Student: The target is a rhodanese-related sulfurtransferase from Salegentibacter: MININRLLAGLLLVGSLYSCKEVQAESPGLPNSVEHVSVEEMKLHLQMEDVQLIDIRSREDYTDAHIVNAENIVFDEEFRTNLKTLDKFRPVLLYCTDGSKSKKALKILKRMGFQNVQELNEGFEEWVAKDGQVKKY

The starting minibinder has 82 residues: EEEDEDEEVEWEEFERRVAEFRAEQEEARGRLTALERRQNRRFAEAVRQTRQKHREGEEESVQVHMRLLLRWMRKRLAAQQQ

Computed backbone of the complex, before any changes:
Amino acid sequence: MININRLLAGLLLVGSLYSCKEVQAESPGLPNSVEHVSVEEMKLHLQMEDVQLIDIRSREDYTDAHIVNAENIVFDEEFRTNLKTLDKFRPVLLYCTDGSKSKKALKILKRMGFQNVQELNEGFEEWVAKDGQVKKY
Amino acid sequence: EEEDEDEEVEWEEFERRVAEFRAEQEEARGRLTALERRQNRRFAEAVRQTRQKHREGEEESVQVHMRLLLRWMRKRLAAQQQ
């Protein structure tokens, strides 16, 4: 008769403050899986595994220049829907121009149940400053 | 302190884990996919870079590399063992 799931669901009442998430609060491996990575660390990640590299900048910025192999998933009203094409069990690394939008995007990925989410500290600008490889169109 | 991913990693422990991983991949050589073989080559290159940084005394960078590579090895072995 007592349903533990209802008690856990009640703990998510403040979801709008943290994000509009449906992820159960009992996923303890997710809350601190977000890590800010340097350009050096990101280069190692890209070398080691098939990271889902996500550019959350505008389409115009992405088309102008982006990190090699990055996919553009613009941080807009469709962001959460477009994230459904990603594999939640594979690492996701995202970046924006300078990190200002990354915090909100990271919260959304955590809420959706992504297991390993990282953010390029200081964004695309730092990548370019450190001679990171880019693709231009 | 069971998942202490932020704890300092000792160099000798890192090298031991790398040697164990290499031995397991060598034993599984004929069962590795082409993707796994490519990933193992990338891993070997990353280990070489980490060893170079260790020789150069770049302690913070080495810690970053060791933690990442140890996590990667654990995931690979877990996937292979099921």

Where do they meet?

Tutor: Every structure and binding effect here is computed rather than measured. The site centres on a target helix carrying Glu40, Glu41, Leu44, His45, Gln47 and Met48. From the binder's second helix, Arg42 lies against target Gln47 and forms a salt bridge with target Asp50, Phe43 touches target Met48, and Lys53 pairs with target Glu40.

From the binder's third helix, Ser61 and His65 hydrogen-bond to that same Glu40, and His65 also rests on target Leu44. Binder Val64 meets target Glu41, and binder Leu68 covers target Leu44 and His45. Binder Leu69 and Trp72 both contact target Met48, with the tryptophan reaching target Glu49 too.

Student: What does mutating the binder with Glu45→Leu/Gln49→Leu/Lys53→Arg do?

Tutor: It gives a predicted loss. Binder Glu45 and Gln49 only graze the target in the starting design, while Lys53 makes its salt bridge. The variant cannot be placed reliably on the target, and no single mutation can be blamed.

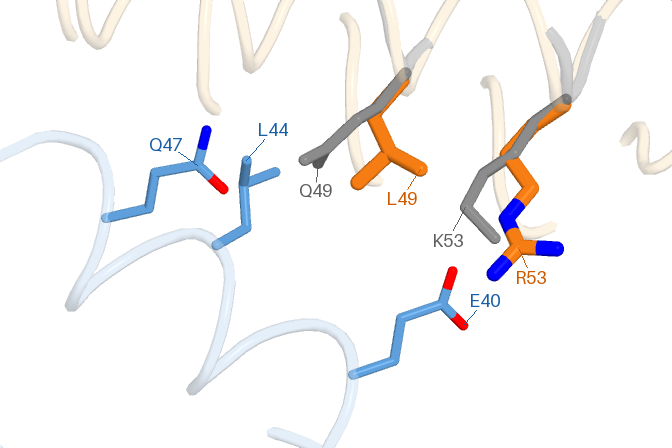
Gln49→Leu and Lys53→Arg near target Glu40, Leu44 and Gln47, with old side chains gray, new ones orange and target residues blue. These views use one predicted model apiece and draw its polar contacts as dashes; the text goes by what most predictions agree on, which may be fewer bonds.

Student: And Trp72→Phe?

Tutor: That scores below the starting design. Tryptophan spans target Met48 and Glu49, whereas phenylalanine leaves the binder's position uncertain. The smaller ring probably covers too little of that patch.

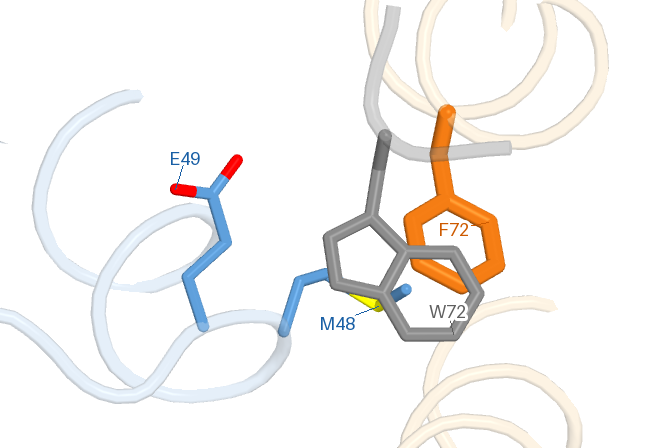
Trp72→Phe beside target Met48 and Glu49.

Student: How does Glu45→Ala fare?

Tutor: It scores about level with the start, so it is not kept. Either side chain only brushes target Gln47. The binder shifts, moving its Val64 from target Glu41 to Glu40, with no evident benefit.

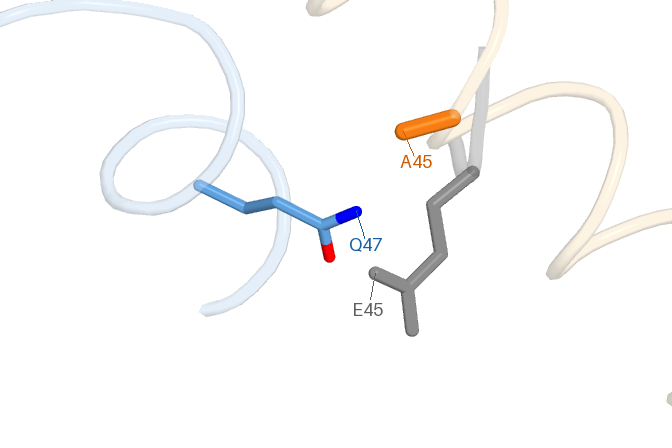
Glu45→Ala beside target Gln47.

Student: What about Trp72→Met?

Tutor: A predicted loss. No dependable arrangement replaces the one with tryptophan against target Met48 and Glu49. Methionine and phenylalanine are both hydrophobic, which suggests that the broad indole ring offers more than greasiness.

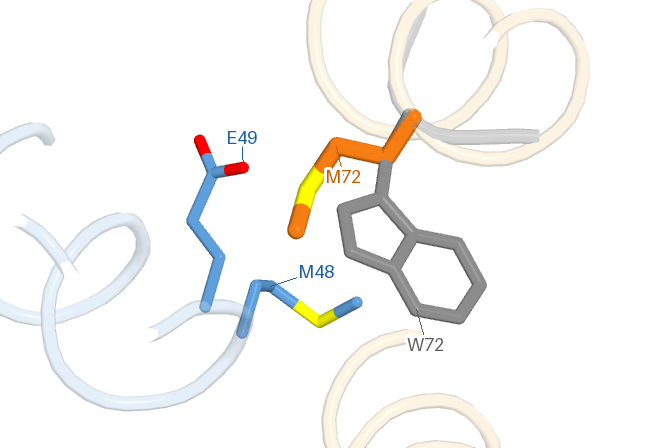
Trp72→Met beside target Met48 and Glu49.

Student: What happens with Arg42→Asp/Gln49→Thr/Leu68→Arg?

Tutor: The design scores below the start, and its docking is unresolved. Aspartate puts a negative charge where arginine pairs with target Asp50, while binder Arg68 brings a charge to the contact with target Leu44 and His45. Either could hurt, but their effects cannot be separated from that of Gln49→Thr.

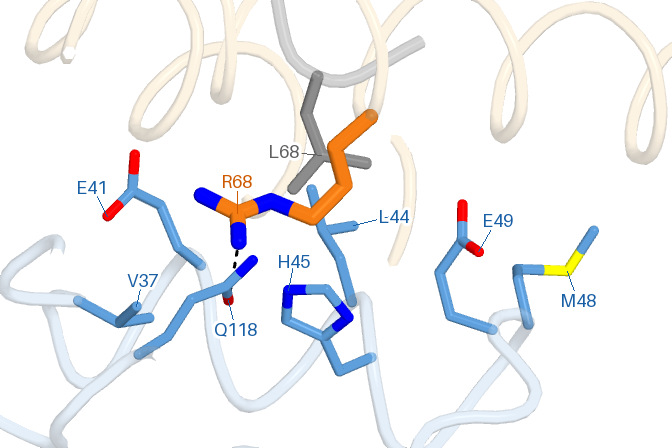
Leu68→Arg among target residues including Leu44, His45 and Met48.

Student: And Leu35→Gln/Arg42→Gln/His65→Asp?

Tutor: This is a predicted loss, with no trustworthy model of the complex. Binder Leu35 is peripheral, but Gln42 lacks the charge for a salt bridge with target Asp50, and binder Asp65 would face the acidic target Glu40. Poorer charge matching is a plausible explanation.

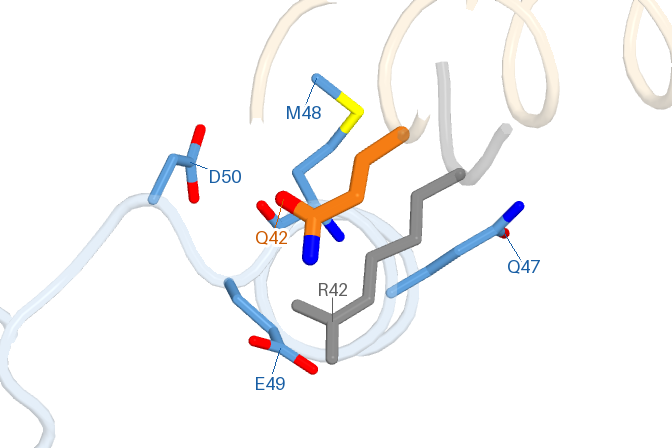
Arg42→Gln near target Gln47, Met48, Glu49 and Asp50.

Student: What does Glu45→Thr do?

Tutor: The prediction is essentially unchanged. Threonine, like glutamate and alanine, only skims target Gln47, so this position seems to contribute little.

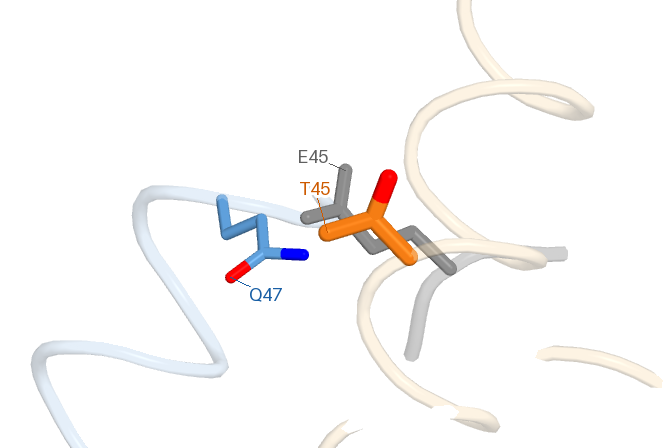
Glu45→Thr beside target Gln47.

Student: How about Lys75→Arg?

Tutor: It scores on a par with the start. Both side chains are positive and hardly reach target Asn116, so the interface has little reason to change.

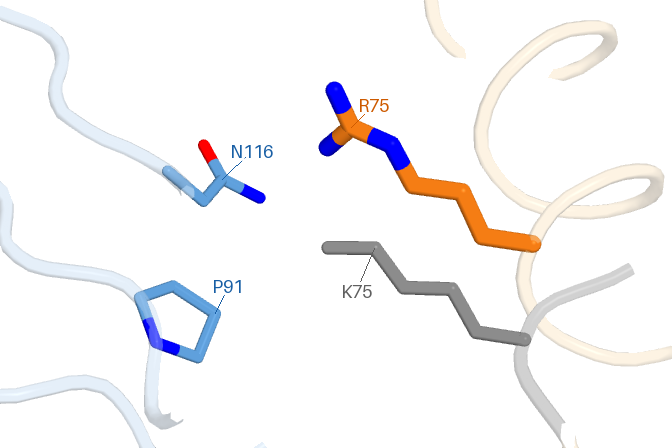
Lys75→Arg near target Pro91 and Asn116.

Student: And Leu35→His?

Tutor: Neither a gain nor a loss is predicted. Leucine's faint touch on target Asp50 seems dispensable, since the binder shifts and histidine finds no lasting partner. The start remains the best design so far.

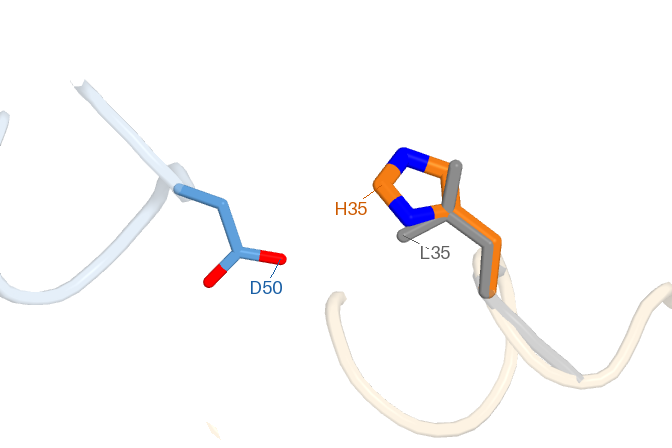
Leu35→His near target Asp50.

Student: What happens with Arg42→Lys/Val64→Leu/Leu68→Tyr?

Tutor: It brings a large predicted gain and becomes the best design so far, so all three mutations carry forward. Binder Tyr68 keeps leucine's contacts with target Leu44 and His45, extends to Met48 and hydrogen-bonds to His45. Binder Leu64, longer than valine, touches target Glu40 as well as Glu41. The binder also shifts, and its Trp72 gains a hydrogen bond to target Glu49.

Binder Lys42, meanwhile, gives up the salt bridge with target Asp50. The added packing and hydrogen bonds presumably outweigh that, though the credit belongs to the set.

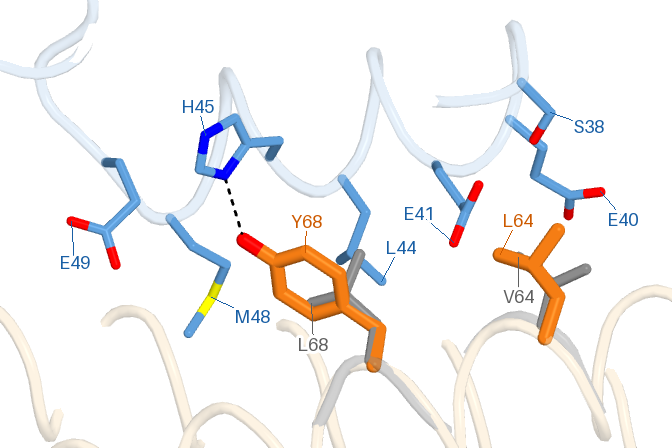
Leu68→Tyr and Val64→Leu among target residues including Glu40, Glu41, Leu44, His45 and Met48.

Student: On that design, what does His65→Leu do?

Tutor: It scores far below the best design so far. Leucine still lies against target Glu40 and Leu44, but histidine's hydrogen bond to Glu40 disappears and the binder moves. That carboxylate apparently needs a polar partner here.

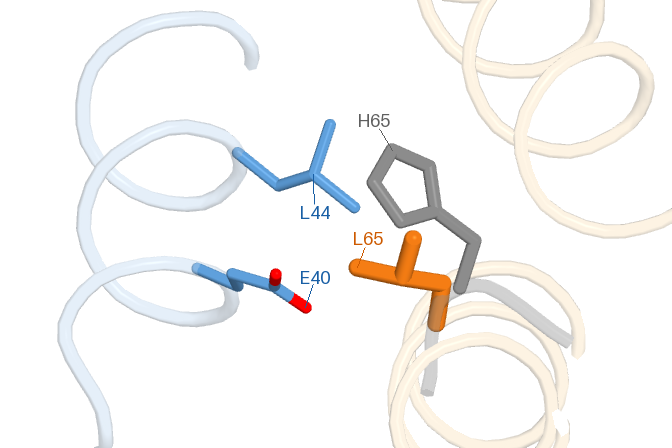
His65→Leu beside target Glu40 and Leu44.

Student: And Tyr68→Ser?

Tutor: A large predicted loss. In a shifted pose, serine still hydrogen-bonds to target His45 but loses the packing against target Leu44, His45 and Met48. This suggests that a hydroxyl alone is insufficient and the ring does much of tyrosine's work.

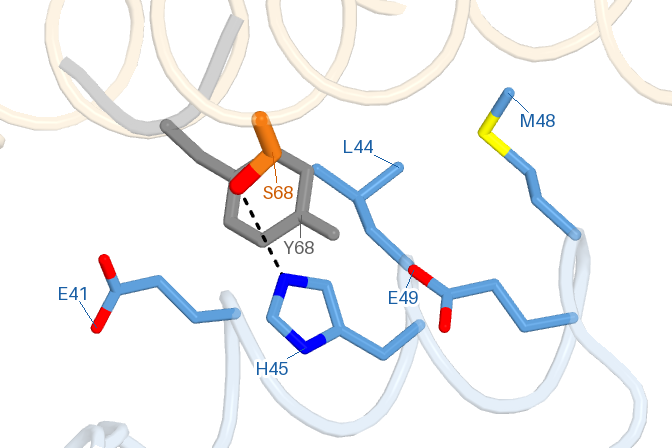
Tyr68→Ser among target residues including Leu44, His45 and Met48.

Student: How does Glu1→Ser/Leu64→Tyr/Trp72→Arg fare?

Tutor: It scores far below the best design so far, and no reliable binding mode emerges. Binder Glu1 has no stable target contact to lose. Tyrosine may crowd the place where leucine meets target Glu40 and Glu41, and arginine removes the indole that serves target Met48 and Glu49. Their separate costs are unknown.

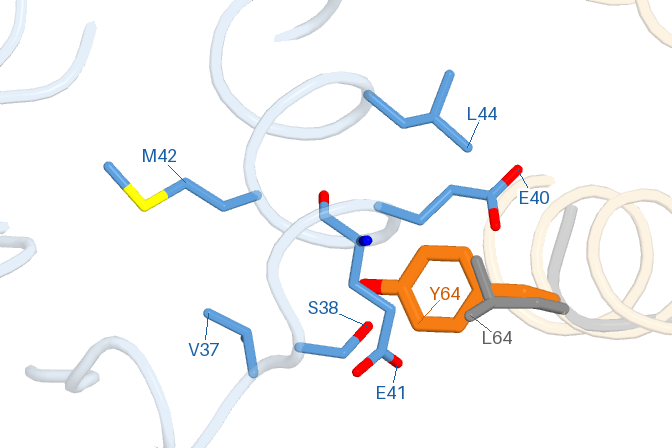
Leu64→Tyr among target residues including Ser38, Glu40 and Glu41.

Student: What about Glu45→Ala/Gln49→Glu/Trp72→Phe?

Tutor: That is a predicted loss. In the best design so far, binder Gln49 hydrogen-bonds to target Gln47, which its replacement merely grazes. Binder Phe72 keeps contact with target Met48 but lacks the ring NH to bond with target Glu49. The two missing hydrogen bonds are likely causes, since Glu45→Ala alone is neutral in the starting design.

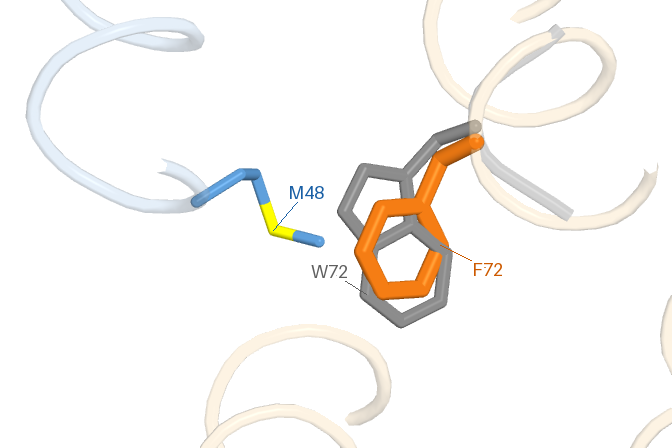
Trp72→Phe beside target Met48.

Student: And Phe43→Leu?

Tutor: It scores above the best design so far and is carried forward. Both side chains rest on target Met48, so the local contact does not explain the gain. The binder shifts, however, bringing its Tyr68 against target Gly29 and Leu30 and its Arg71 against target Gly29. The smaller side chain may let it settle toward that loop.

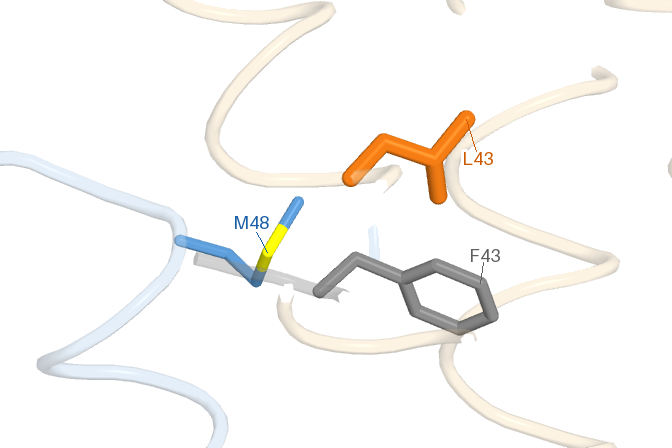
Phe43→Leu beside target Met48.

Student: From there, what does Lys42→Trp/Ala46→Thr/Trp72→Met do?

Tutor: The predicted loss is large, and the new contacts cannot be assigned with confidence. Beforehand, binder Lys42 lies on target Met48, and binder Ala46 just reaches target Leu44, Gln47 and Met48, so bulkier residues may crowd that face. Losing Trp72, with its hydrogen bond to target Glu49, probably contributes too, as Trp72→Met alone hurts the starting design.

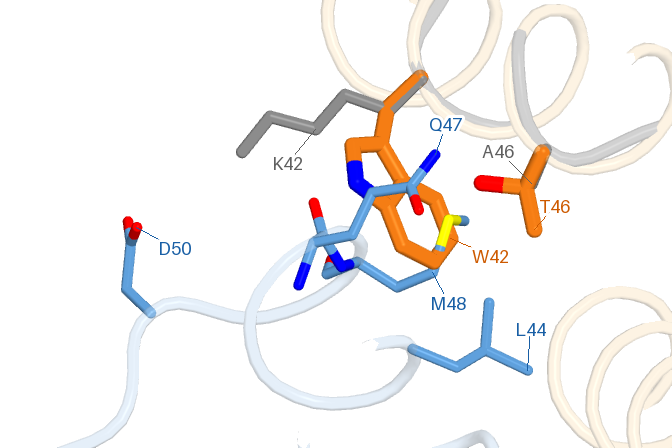
Lys42→Trp and Ala46→Thr near target Leu44, Gln47, Met48 and Asp50.

Student: And Ser61→Lys/Arg71→Leu/Trp72→Ile?

Tutor: It scores far below the best design so far and docks differently. At binder position 61, the hydrogen bond to target Glu40 vanishes. Binder residue 71 leaves target Gly29, Leu30 and Pro31 for Glu40 and Glu41. Binder Ile72 only brushes target Glu41, where tryptophan engages Gly29, Met48 and Glu49. Together, the mutations seem to remove anchors that hold the earlier orientation.

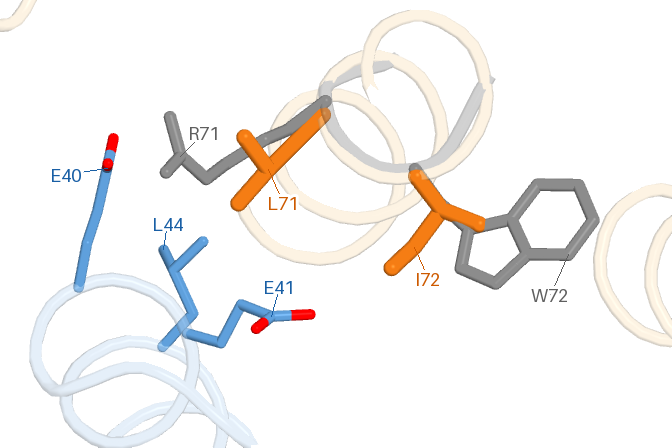
Arg71→Leu and Trp72→Ile near target Glu40, Glu41 and Leu44.

Student: Which design is best overall?

Tutor: The one carrying Arg42→Lys/Phe43→Leu/Val64→Leu/Leu68→Tyr, which scores far above the start and has a confidently predicted interface: EEEDEDEEVEWEEFERRVAEFRAEQEEARGRLTALERRQNRKLAEAVRQTRQKHREGEEESVQLHMRYLLRWMRKRLAAQQQ

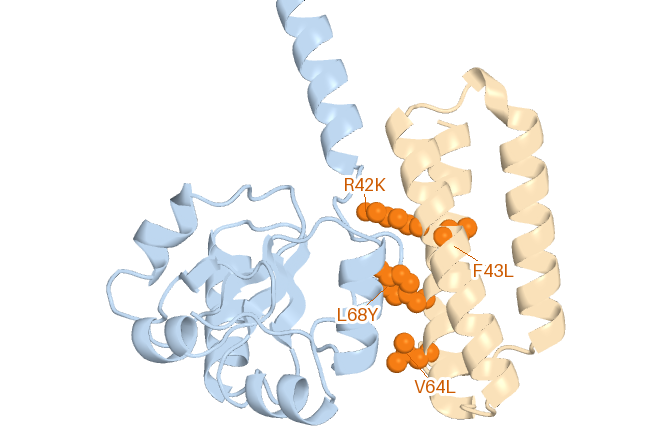
The whole final complex, with the target pale blue, the binder pale orange and side chains that differ from the start as orange spheres.

Student: So what does this target want from a binder?

Tutor: The predictions favor broad aromatic side chains that also hydrogen-bond. Binder Tyr68 covers target Leu44, His45 and Met48 while bonding to His45, and binder Trp72 covers target Met48 while bonding to Glu49. Binder Leu43 is preferred to phenylalanine, joining Lys42 and Leu69 around target Met48, while binder Leu64 lies across target Glu40 and Glu41.

They also favor polar partners for target Glu40, most clearly binder His65, accompanied by Ser61 and Lys53. Binder Gln49 bonds to target Gln47, and binder Arg71 lies along the target loop from Gly29 to Pro31, though none of these last four binder positions is varied alone.

Binder positions 35, 45 and 75 tolerate the single mutations tried. What the predictions disfavor is replacing Trp72, shrinking Tyr68 or making position 65 nonpolar, and probably also placing acidic side chains opposite target Glu40 or Asp50.